Engineer: The target is uroporphyrinogen-III synthase: MLLLNTRPIERAQALTQILEHDQIDVIELPLLELKAMPYSAELAALYQQLLHAQVIVVVSPTAVDVGMRYLQASQIELSALNQVQWIAVGQATARSLQRYGITATVPDIENSEGMLQLPVLQHLHLQHVAFWRGRGGRQFMMDALQQRGVNILNFVLYQRQCPAQTMTQFQQLSPRLLTMTQPIFVCISSEASWLNWVKLCQNTPEILSKCQYLTLGQRLTQLLLQQQIPAVQQLESLDPESIRNFLLKQKGTA

The starting minibinder is: MSANLNRFFRFLRREYGYSPAFLRRALSPEAFEMLAADLSGGIRYDDDDFEDLYEDLMEKFPFI

Backbone model:
Amino acid sequence: MLLLNTRPIERAQALTQILEHDQIDVIELPLLELKAMPYSAELAALYQQLLHAQVIVVVSPTAVDVGMRYLQASQIELSALNQVQWIAVGQATARSLQRYGITATVPDIENSEGMLQLPVLQHLHLQHVAFWRGRGGRQFMMDALQQRGVNILNFVLYQRQCPAQTMTQFQQLSPRLLTMTQPIFVCISSEASWLNWVKLCQNTPEILSKCQYLTLGQRLTQLLLQQQIPAVQQLESLDPESIRNFLLKQKGTA
Amino acid sequence: MSANLNRFFRFLRREYGYSPAFLRRALSPEAFEMLAADLSGGIRYDDDDFEDLYEDLMEKFPFI
């Protein structure tokens, strides 16, 4: 049997190691990554405007890393931003900023207006607020600030995608998957992972229908069943030990 | 509210700072339907599973 470990690469090791310890074939084939957006002319223009920003709101550790990398690429010294007030969404983001020597305000959002009540957003005559974020929808905070006449500098720095390396790896793996007589198991822990798997299989639909899918939760299971996938197994957990125990049972019954 | 939804909200508060009061205002009825379907009983979620669910939630029903 073969398991395709589809977890993001940074979270794949525990499952791979437990299966290799039990001599179960496993291939790491991550279906999701957070990837930096290309450094575009639009981003370069936003960085020139960043010198006028009074506040930078950073929503994730990935936004810190990409944001700082592109700050350097724009040839802006961090000292040029020494008057900026930094707001970190969550403690992980604040820890990431601290690695660059930045002490950020971490808002207490116990109430729905917590960020907007920060002294920095109340005491300044705000004209420009930058948001360092991923691709996605609009925040309550950006809308509220725009209604107050603030110019929002919207830095879309990364997106969630299927890794390019996975596409190449899948093409190399496809002849084996097509000819295997042993069961092939695929972990599906998110809808985005499922959609990317379907896209990978678009030119080899035989692989899509041949695999057996390990799903977490009722919604994902029903999503696959509604697409007429013949072999769907909803597990109580997708932790490494639960997957291992399931696969050992399948091996014992084969 | 199910035990798994409470665990998910504690995860979001711990990792992202979202209070339950904020989430109740920010999440649409459709977002709650998604969470109810995914977080119904009998399933053991870990932090990686909750992170995946959060990322799906933010792609379908962004609120921040």

Analyst: All structures and changes in binding here are predictions, not measurements.

Engineer: What happens in the first round, with Y45K and D56L in the binder?

Analyst: The pair is predicted to weaken binding greatly and is dropped. In the parent sequence, the best design so far, loop residue Y45 rests against target L216. D56, in helix 4, forms a salt bridge with target R219 and hydrogen bonds to the target backbone at E191 and A192. Leucine can do neither, but the variant has no reliable bound structure, and either substitution could be responsible.

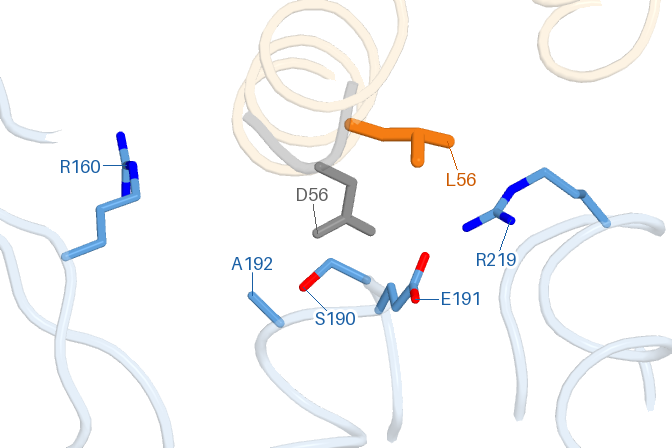
D56L is shown with the old side chain gray, the new one orange, and target R160, S190, E191, A192 and R219 blue. Dashes in these pictures mark polar contacts in a single prediction; some don't hold up in repeat predictions, and the text doesn't count them.

Engineer: How does D56L fare alongside F22Y?

Analyst: It scores far below the parent sequence. F22, in binder helix 2, lies against target S112 and F140, and tyrosine adds a hydroxyl to that ring. The complex is too uncertain to show where it goes. Suspicion falls on D56L, which both rounds share.

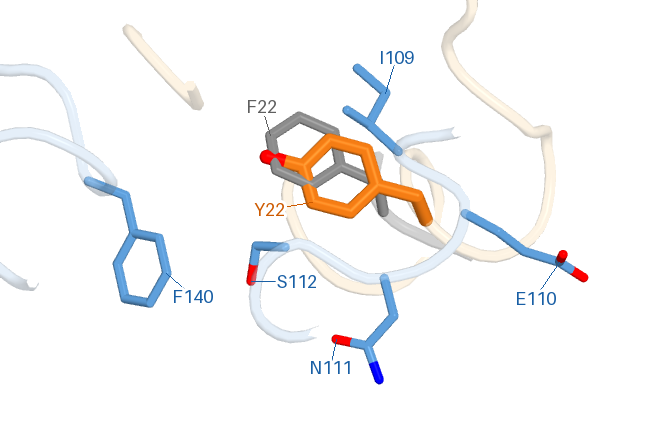
F22Y appears with target I109, E110, S112 and F140.

Engineer: What about E15D alone?

Analyst: It is predicted to be harmless, with no clear benefit, so E15 stays. This helix 1 glutamate has no lasting contact with the target, and the shorter aspartate only grazes target A92. Binder Y18 gains a contact with target V89, to no evident effect.

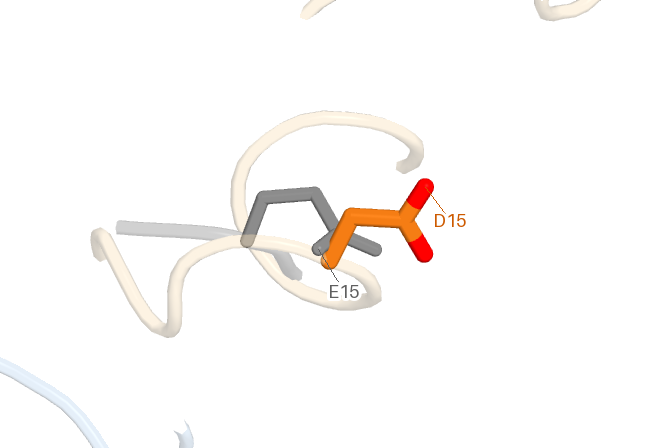
E15D is shown with no target residue near enough to draw.

Engineer: And R44Q with D56M?

Analyst: That is a large predicted loss, and neither is kept. Binder loop residue R44 pairs its backbone with that of target E236 and hydrogen bonds to target S237 and S242. The variant cannot be placed with confidence. Methionine, like leucine, removes the carboxylate at binder position 56, a plausible cause, though R44Q may contribute.

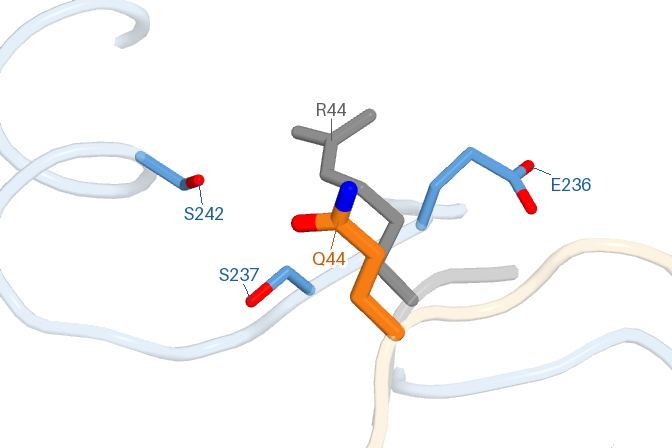
R44Q is drawn beside target E236, S237 and S242.

Engineer: What comes of S19A and E55Y?

Analyst: Together they are predicted to boost binding, and both enter the parent sequence. In helix 4, E55 forms a salt bridge with target R160; tyrosine gives that up but lies against both R160 and target L34. In the binder loop, A19 keeps serine's contact with target E110 while losing the hydrogen bonds to target I109. An aromatic ring covering leucine and the arginine's stem may outweigh the lost polar bonds, but neither substitution is tested alone.

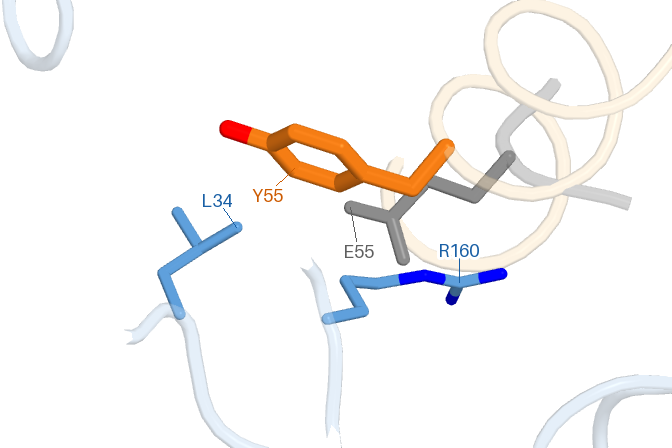
E55Y is shown with target L34 and R160.

Engineer: What does E15D do in this new background?

Analyst: Predicted binding is essentially unchanged, and the substitution is left out. Either acid only brushes target A92, so side-chain length seems to matter little here. Binder P62 loses a contact with target Q139 at no apparent cost.

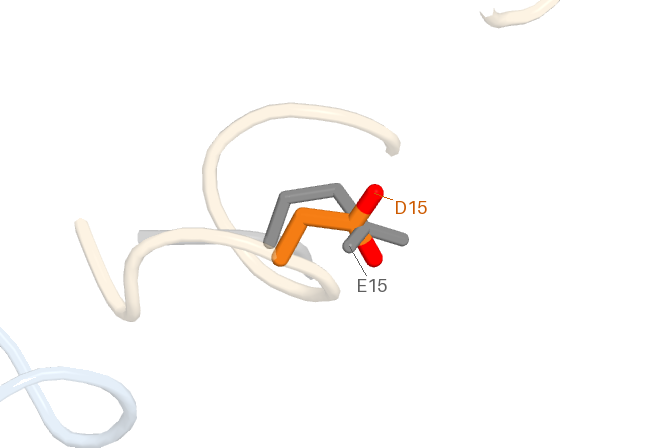
E15D appears alone, with no target residue in drawing range.

Engineer: How about R25Q with D46K?

Analyst: This round brings a predicted gain, and both carry forward. Binder loop residue D46 sits at the edge of target D239, a like charge, whereas lysine settles against it in a salt bridge. In helix 2, R25 only skims target S112 and E113, and glutamine has no stable partner. Binder R44 also gains a salt bridge with target E236, and binder D52 a backbone hydrogen bond to target R160. The charge reversal is an appealing explanation, though its effect cannot be separated from that of R25Q.

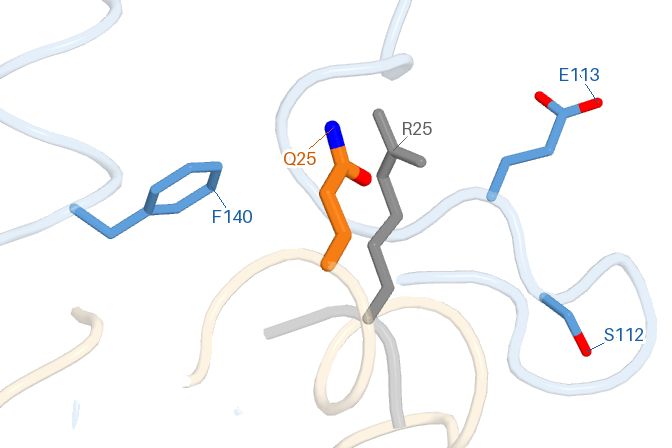
R25Q is drawn with target S112, E113 and F140.

Engineer: What follows from K46N and D56Y?

Analyst: They are predicted to diminish binding sharply, so the parent sequence stands. Asparagine removes the charge that pairs with target D239, and tyrosine removes the charge of binder D56, which now pairs with target R160. No dependable bound arrangement emerges. The result fits a need for aspartate at position 56 without isolating it.

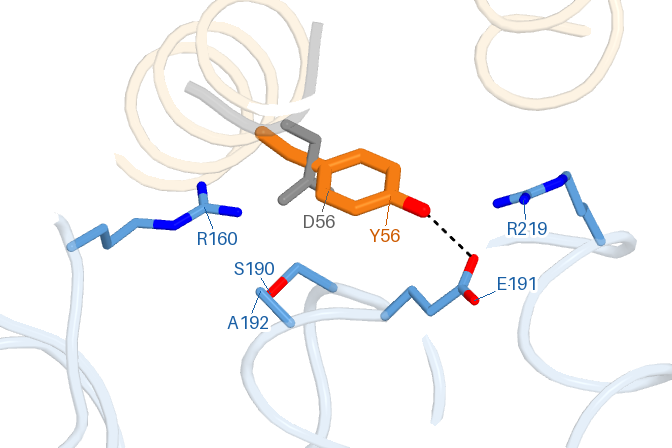
D56Y is shown among target R160, S190, E191, A192 and R219.

Engineer: What is the effect of G17L?

Analyst: It is predicted to be harmful, and glycine stays. G17, in the loop after binder helix 1, lightly touches target G90 and I109. Leucine makes only a glancing contact with target V89. Those contacts do not explain the loss; perhaps the loop needs glycine's small size or backbone freedom.

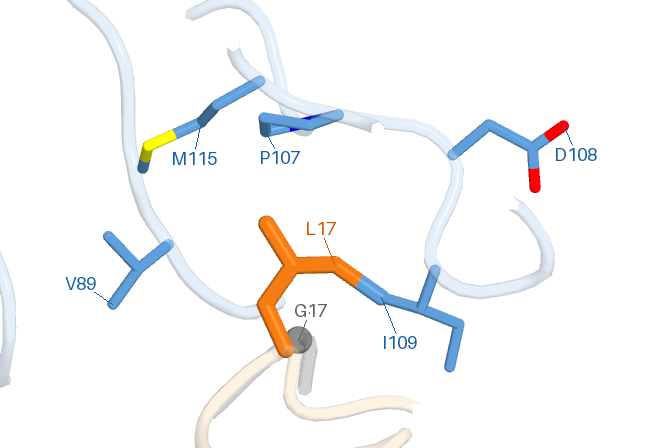
G17L is shown near target V89, P107, I109 and M115, with the old binder laid onto the new pose.

Engineer: And Y45H?

Analyst: Histidine scores below tyrosine and is discarded. Binder Y45 leans on target L216, which the smaller, more polar ring hardly reaches. The backbone hydrogen bond from binder D52 to target R160 also disappears. This leucine probably favors a large, fairly nonpolar partner, which would also fit the earlier round containing Y45K.

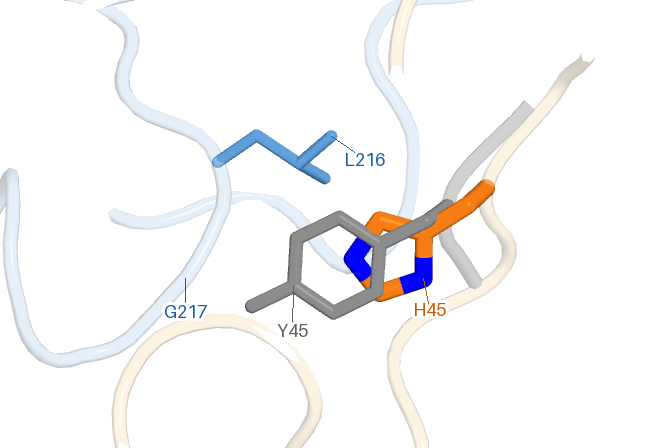
Y45H appears beside target L216 and G217.

Engineer: What does F63E do?

Analyst: It is predicted to strengthen binding and joins the parent sequence. F63, in the binder's C-terminal loop, only grazes target F140 and M141, while E63 makes a backbone-to-backbone hydrogen bond with F140. In helix 1, binder R14, E15 and Y16 gain hydrogen bonds to target Q91, A92 and R138, respectively. Some contacts go, including the salt bridge from binder R44 to target E236. Since the new bond at position 63 uses the backbone, the benefit may come from how the binder settles rather than from the added charge directly.

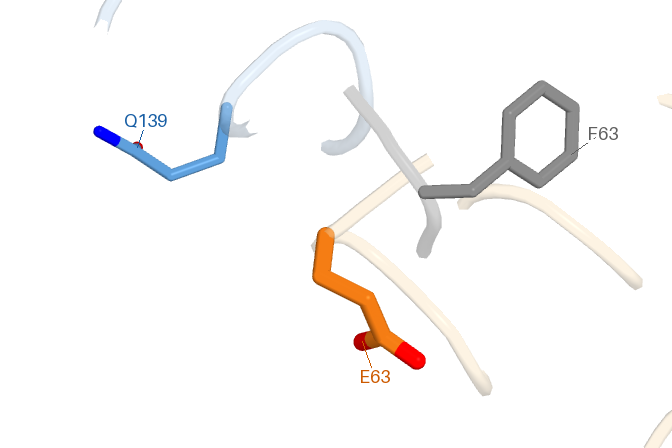
F63E is drawn with target Q139, the old binder overlaid on the new pose.

Engineer: How does D52N compare?

Analyst: It scores about level with the parent sequence, so D52 remains. In helix 4, asparagine loses the salt bridge with target R11, keeps the hydrogen bonds to target R160 and S189, and meets target S190. Binder E51 picks up a salt bridge with R11, which may compensate.

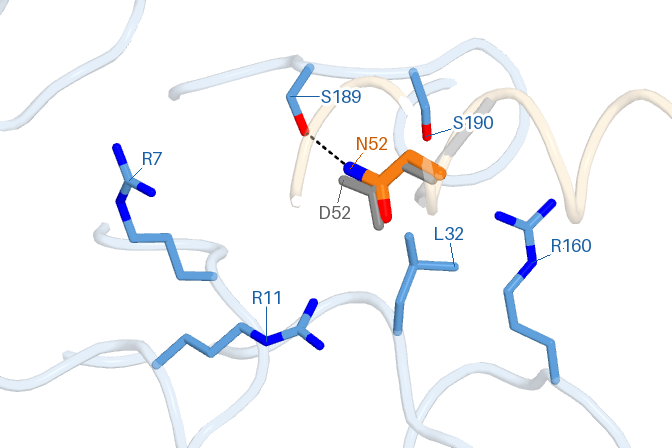
D52N is shown with target residues including R11, R160, S189 and S190.

Engineer: What about Y55W together with M58I?

Analyst: The pair is predicted to be neutral and is not adopted. Both sit in helix 4. Tryptophan covers the same target residues as tyrosine, L34, Y158 and R160, suggesting that either ring suits this patch. Isoleucine fits more closely against target G136 and G137 than methionine does, but binder P62 loses its contact with G136, and binder E15 its hydrogen bond to target A92. These changes may cancel.

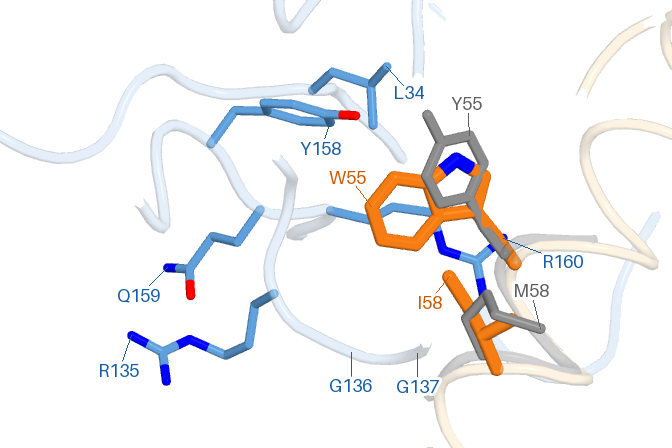
Y55W and M58I appear with target L34, G136, G137, Y158 and R160.

Engineer: And D56H by itself?

Analyst: The predicted loss is large, and aspartate stays. In the parent sequence, D56 forms a salt bridge with target R160 and a hydrogen bond to the backbone of target E191. With histidine, the binder has no trustworthy placement. This round isolates position 56. Leucine, methionine, tyrosine and histidine are all bulkier than aspartate and lack its negative charge, so size, charge or both may matter.

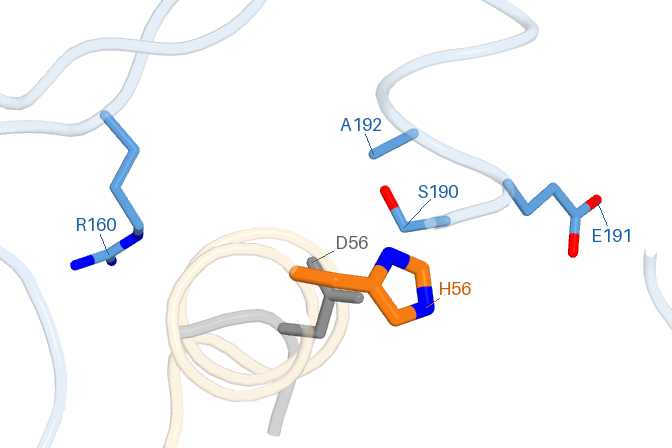
D56H is drawn among target R160, S190, E191 and A192.

Engineer: What happens with D38N?

Analyst: It is predicted to be helpful and is kept. In helix 3, asparagine still lies against target R219 but gives up aspartate's salt bridge to it. Binder R13 gains a hydrogen bond to the backbone of target I109, and binder Y55 one to target Y158, while binder D52 and D56 lose theirs to target S189 and E191. The salt bridge appears dispensable, but these mixed changes do not clearly explain the gain.

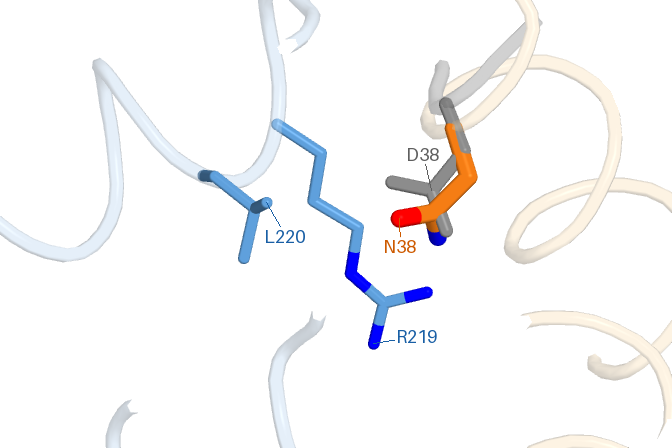
D38N is shown next to target R219 and L220.

Engineer: Which design is best overall?

Analyst: The one carrying S19A, R25Q, D38N, D46K, E55Y and F63E, which scores far above the start and has a confidently predicted interface: MSANLNRFFRFLRREYGYAPAFLRQALSPEAFEMLAANLSGGIRYKDDDFEDLYYDLMEKFPEI

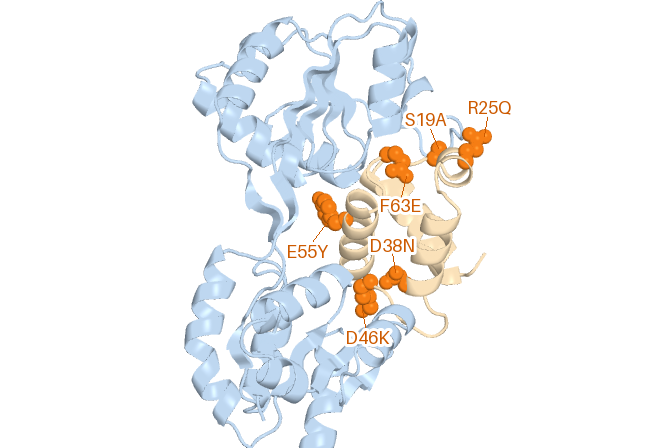
The whole final complex shows the target in pale blue and the binder in pale orange, with side chains that differ from the start as orange spheres.

Engineer: So what does this target want from a binder?

Analyst: The predictions favor an acidic helix 4, with binder D48 and D52 facing target R11, and binder D56 and E59 facing target R160. Aspartate at 56 is the clearest preference, whereas 52 tolerates asparagine. Amid these acids, an aromatic ring at binder position 55 suits the patch of target L34, Y158 and R160.

They also favor substantial nonpolar surface against target L216, supplied by binder I43 and Y45, with binder R44 bonded to the backbone of target E236. Binder F22 and A26 cover target F140, whose backbone pairs with that of binder E63. Beside target R219, neutral asparagine at binder position 38 is preferred to aspartate. Binder K46 is less certain, since it arrives with another substitution and its salt bridge is not among the final contacts.

In the binder, the changes to avoid are a bulkier, nonacidic residue at 56, a smaller polar ring at 45, and a large side chain such as leucine in place of G17.